# Design review: an antibody Fv against a Novosphingobium carrier domain-containing protein

The target is a carrier domain-containing protein from Novosphingobium.

Target sequence: MDNAVSSPDLALREVLDAVLALGTARLAALGTDSPLFGAIPELDSMAIATLFGAIEERFDLFLDDDAISAETLETYGTLLDFVRAQCGC

Starting Fv, numbered sequentially along each of VH and VL: VH: QITLKESGPTLVKPTQTLTLTCTFSGFSLFKSLIELSWIRQPPGKALEWLASIILVNFSYNNPSLKSRLTVTKDTSKNQVVLTMTNMDPVDTATYYCARTELNEELRGAIEIWGQGTLVTVSS VL: DIQMTQSPSSLSTSVGDRVTITCRASQDISDYLAWYQQKPGKAPKLLIYAASSLQSGVASRFSGSGSGTDFTFTISSLQPEDVATYFCQQSFGIFPTFGQGTKLEIK

All structures and binding outcomes here are predictions drawn from modelled interfaces, not measurements.

## VH N103D

VH N103D leaves predicted affinity about the same, so the starting Fv remains the reference. Both side chains only graze target M46 from CDR-H3, which suggests that the added charge has little to interact with.

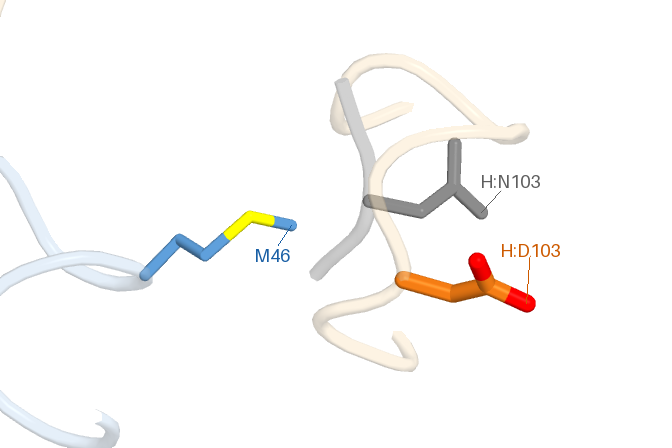
VH N103D near target M46, with the old side chain gray, the new one orange and the target blue. These views use one predicted model apiece and draw its polar contacts as dashes; the text goes by what most predictions agree on, which may be fewer bonds.

## VL I94L

With VL I94L, predicted affinity rises, and this mutant becomes the reference. Either isomer in CDR-L3 rests against target F37 and D44, while VH E104 gains contact with target M46. Moving the branch away from the backbone may improve the fit, though the local contacts do not show why.

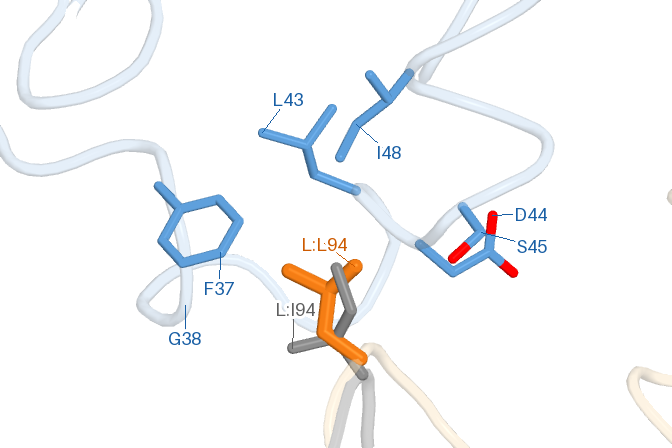
VL I94L beside target F37, G38, D44 and S45.

## VH E35N

Predicted affinity is lower for VH E35N, which is dropped. This CDR-H1 position hydrogen-bonds to target S45 before and after. The charged carboxylate is plausibly a stronger partner for the serine than the shorter, neutral amide.

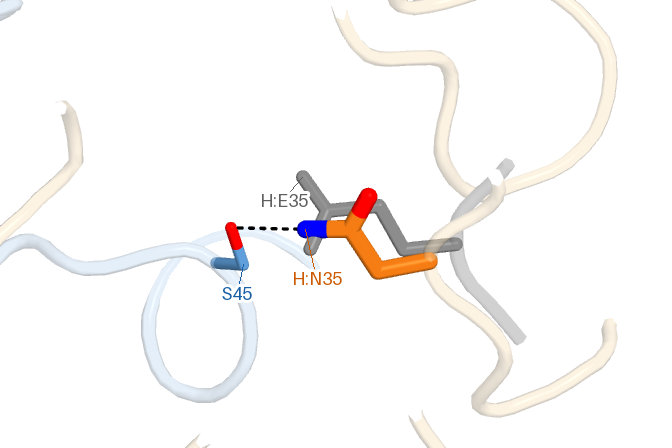
VH E35N with target S45.

## VL L94F

The modelled interface deteriorates with VL L94F, so leucine stays. The ring meets target G38 instead of F37 and D44, and contact with target A49 passes from VH L55 to VH L33. Phenylalanine appears too bulky or rigid to sit where leucine does.

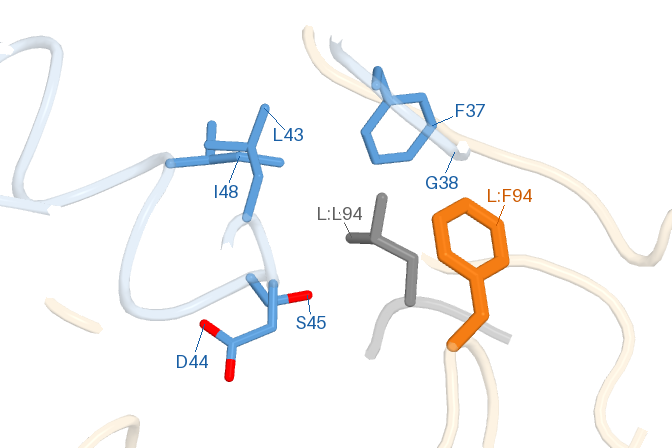
VL L94F near target F37, G38 and D44.

## VH L102S

Predicted affinity falls sharply with VH L102S, and the reference stands. The CDR-H3 leucine covers target S45 and M46, whereas the mutant cannot be placed reliably on the target. Lost nonpolar packing is a likely cause, but no dependable structure supports it.

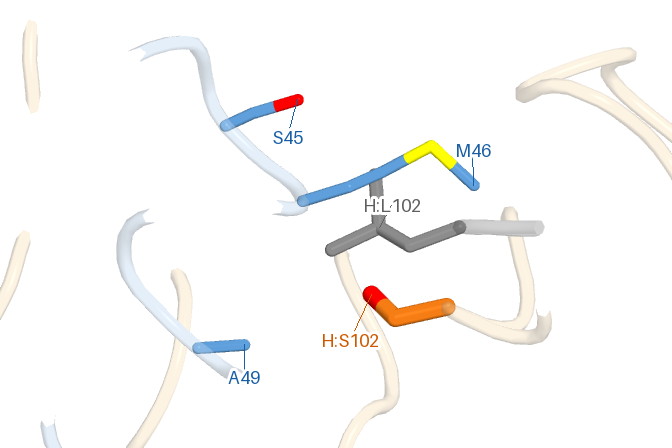
VH L102S with target S45, M46 and A49.

## VH V56Y

VH V56Y improves the modelled interface and is carried forward. Valine in CDR-H2 lies against target D65. Tyrosine instead reaches target F52, E56, L63 and I68 and hydrogen-bonds to that glutamate, so a ring with a polar tip seems well matched to this hydrophobic patch and its acidic edge. Among other shifts, target D65 loses VH F30 and gains a salt bridge with VH K73.

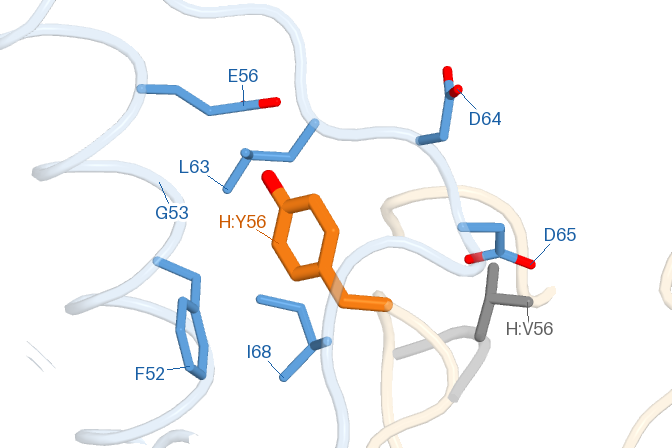
VH V56Y among target F52, E56, L63, D65 and I68.

## VH Y60T/VL L94Y

For VH Y60T/VL L94Y, predicted affinity is much lower, and neither mutation is kept. The CDR-H2 threonine retains target F37 but loses S45. The VL tyrosine also retains target F37, trading D44 and S45 for G38. Uncovering this serine may be costly, but the loss cannot be assigned to either mutation alone.

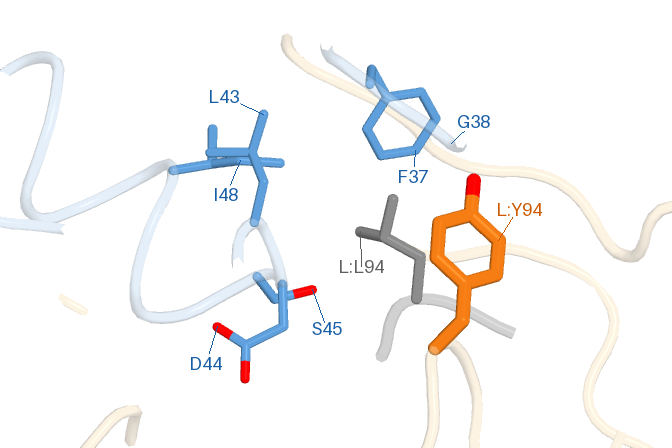
VL L94Y beside target F37, G38, D44 and S45.

## VH E104L

Predicted affinity holds steady with VH E104L, which is not adopted. The CDR-H3 glutamate lies against target M46, while leucine merely brushes it, so the extra hydrophobicity apparently goes unused.

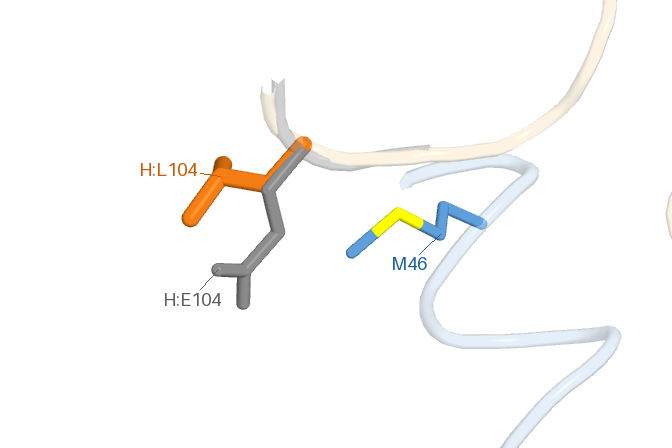
VH E104L near target M46.

## VL L94V

VL L94V lowers predicted affinity, and the reference keeps leucine. Valine holds target F37 but gives up D44 and S45, probably because it is too short. Contacts also shift in VH, where a new backbone hydrogen bond from VH N57 to target D65 does not make up the difference.

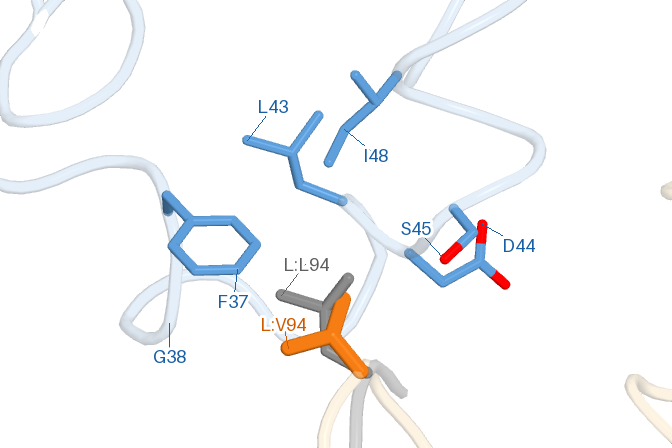
VL L94V with target F37, D44 and S45.

## VH I54Y

Predicted affinity is far lower with VH I54Y, which is discarded. The CDR-H2 isoleucine sits against I48 and A49 on a target helix. Tyrosine may not fit there, although the mutant's binding position is too uncertain to confirm crowding.

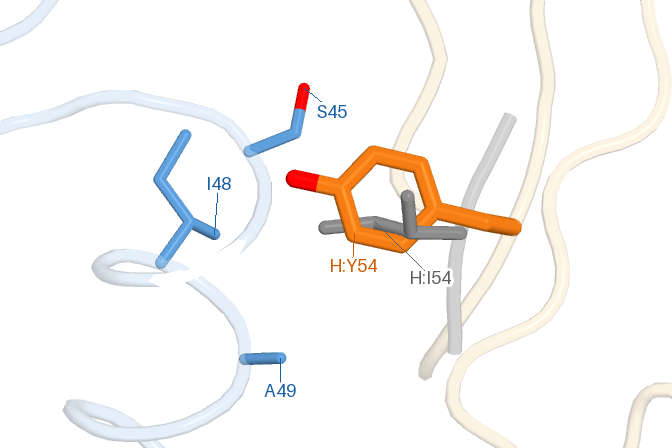
VH I54Y near target S45, I48 and A49.

## VH L102K

With VH L102K, the modelled interface deteriorates badly, and the reference is unchanged. Lysine leaves target S45 and M46 for D44, without an evident salt bridge. VL L94 also loses target D44, and VH I54 loses target A49. A charged tip seems a poor substitute for nonpolar packing, even beside an acid.

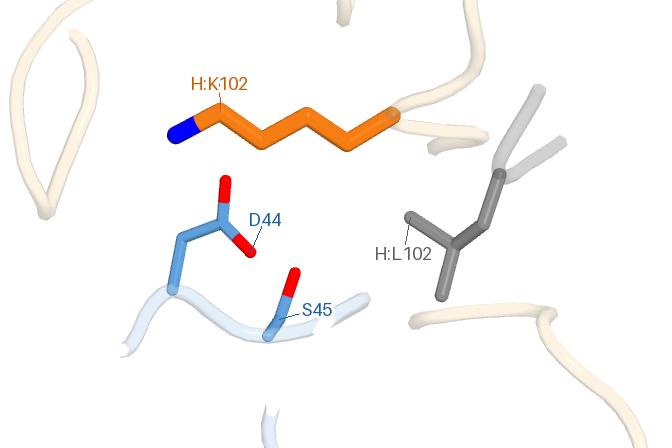
VH L102K near target D44 and S45, with the old binder overlaid on the new pose.

## VH K31E

VH K31E makes little difference to predicted affinity, so lysine remains. In CDR-H1, lysine forms a salt bridge with target E56 and touches target F62; glutamate makes no lasting contact. The contacts do not explain this tolerance, though exposed salt bridges often contribute little.

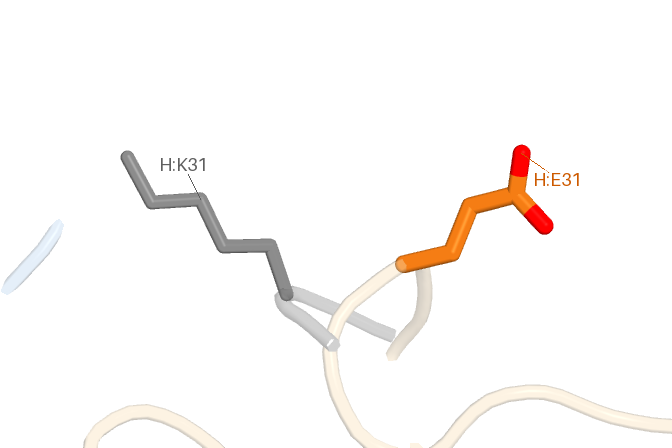
VH K31E, with the old binder overlaid on the new pose and no target residue close enough to draw.

## VH K31R/L33F

Predicted affinity is higher for VH K31R/L33F, and both CDR-H1 mutations enter the reference. Arginine preserves the contacts with target E56 and F62 and adds a hydrogen bond to the target L63 backbone. Phenylalanine lies across target A49 and T50, where leucine scarcely reached A49. Either the extra bond or the broader packing could account for the gain, as could both.

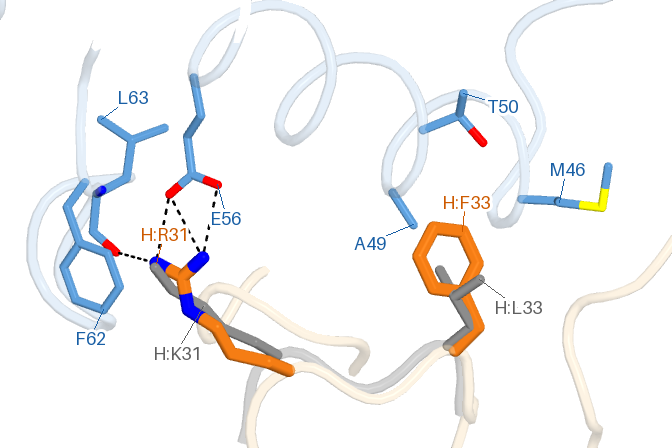
VH K31R/L33F with target A49, T50, E56, F62 and L63.

## VH N103S

The modelled interface is essentially unchanged by VH N103S, and asparagine stays. Serine, like asparagine and aspartate, only skims target M46, consistent with a peripheral position.

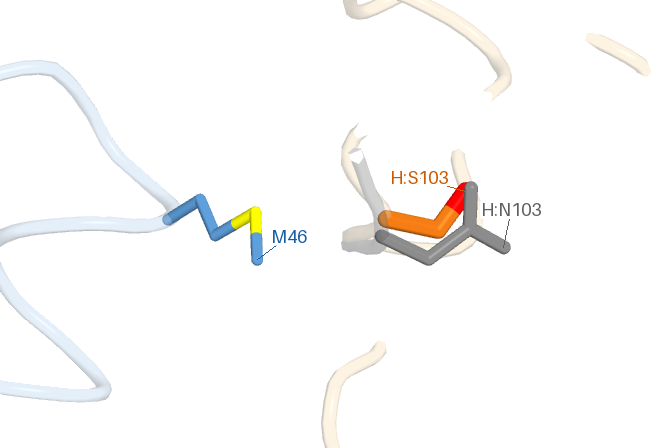
VH N103S beside target M46.

## VH L55G

Predicted affinity rises with VH L55G, making this mutant the reference. The CDR-H2 leucine touches target A49, while glycine has no stable contact. Elsewhere, VH F30 gains target D64 and D65 and VH F33 gains target M46, although VH I54, N57 and Y60 lose some packing. The benefit is probably indirect, with less bulk or a freer backbone letting CDR-H1 settle closer.

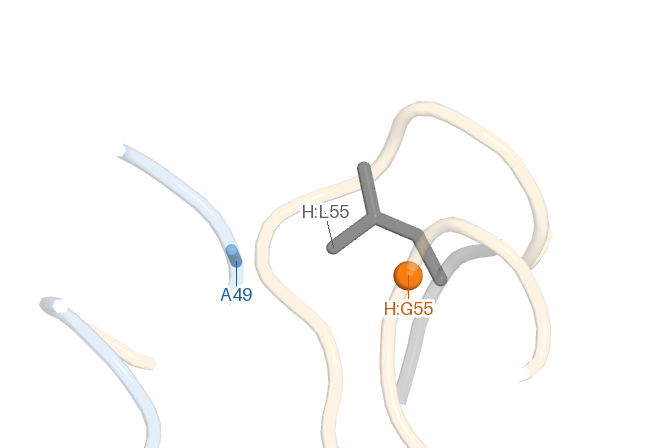
VH L55G near target A49.

## VH R31L

With VH R31L, predicted affinity falls, so arginine is retained. Leucine loses the salt bridge to target E56, the contact with F62 and the bond to the L63 backbone. VH F30 also leaves target D64 and D65, and new contacts elsewhere do not compensate. Since VH K31E loses the salt bridge without penalty in an earlier background, the backbone bond or loop placement may matter more than charge.

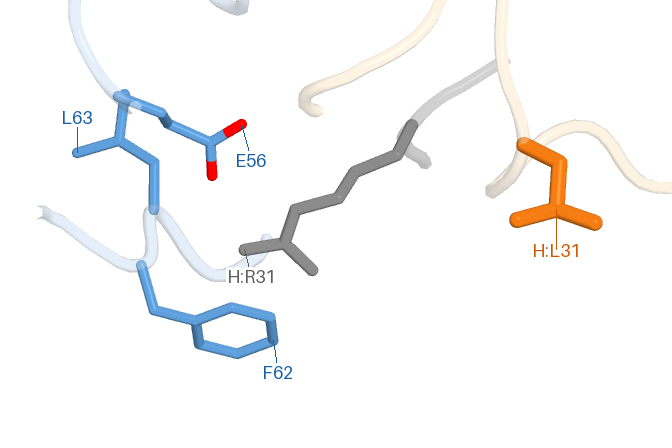
VH R31L with target E56, F62 and L63.

## VH E104Y

Predicted affinity stays level with VH E104Y, which is not carried forward. In this background, both glutamate and tyrosine are only marginally in touch with target M46, and the ring finds no new partner.

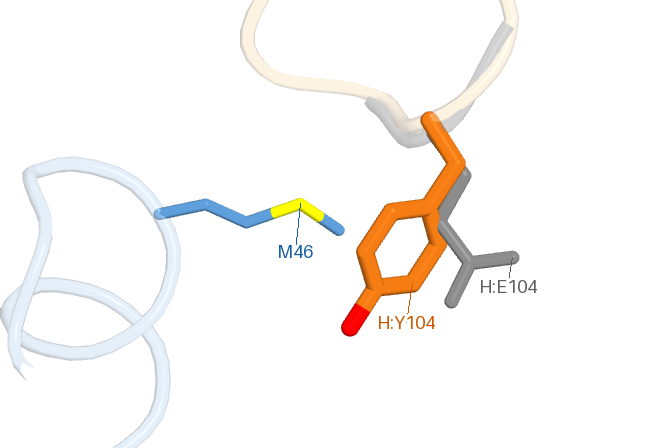
VH E104Y beside target M46.

## VH L102D

VH L102D lowers predicted affinity steeply and is rejected. Aspartate loses target S45 and M46 without finding another lasting contact. VH F33 also comes off target M46, and VH I54 off target S45. Together with the serine and lysine mutants, this suggests a need for nonpolar bulk here.

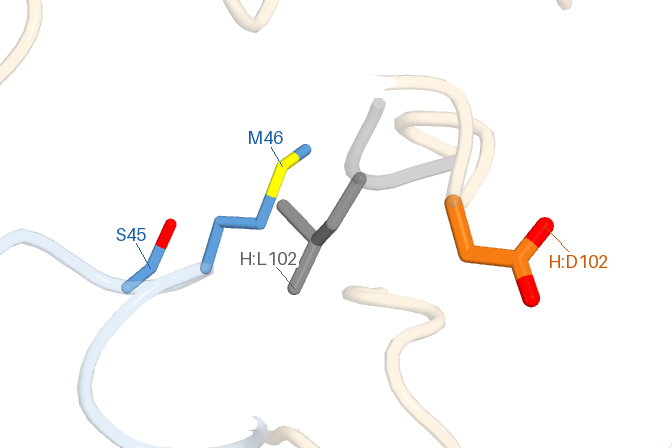
VH L102D near target S45 and M46.

## The final design and what the predictions favor

The best design is VH K31R/L33F/L55G/V56Y with VL I94L. Its predicted affinity is far higher than the starting Fv's, and its interface is modelled with confidence.

Final sequence: VH: QITLKESGPTLVKPTQTLTLTCTFSGFSLFRSFIELSWIRQPPGKALEWLASIIGYNFSYNNPSLKSRLTVTKDTSKNQVVLTMTNMDPVDTATYYCARTELNEELRGAIEIWGQGTLVTVSS VL: DIQMTQSPSSLSTSVGDRVTITCRASQDISDYLAWYQQKPGKAPKLLIYAASSLQSGVASRFSGSGSGTDFTFTISSLQPEDVATYFCQQSFGLFPTFGQGTKLEIK

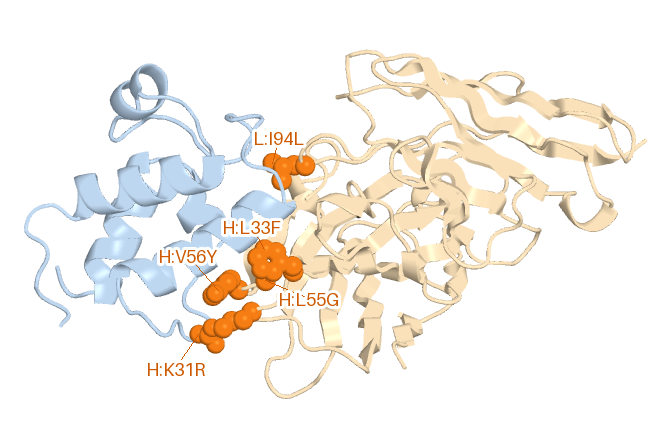
The final complex, with the target pale blue, the binder pale orange and side chains that differ from the start as orange spheres.

Around target F37 and D44 to I48, the predictions favor medium-sized aliphatic side chains: leucine at VH 102 and VL 94, and isoleucine at VH 54. VH E35 and Y60 supply hydrogen bonds to target S45.

Aromatics suit the neighboring surface. VH Y56 and F58 share the patch around target F52 and I68, while VH F33 covers target M46, A49 and T50, though its benefit is seen only together with VH R31. That arginine pairs with target E56 and the L63 backbone, and glycine is preferred to leucine at VH 55.

The predictions disfavor polar or charged residues at VH 102, tyrosine at VH 54, asparagine at VH 35, leucine at VH 31, valine or phenylalanine at VL 94, and the VH Y60T/VL L94Y pair. They are indifferent to the mutations tried at VH 103 and 104.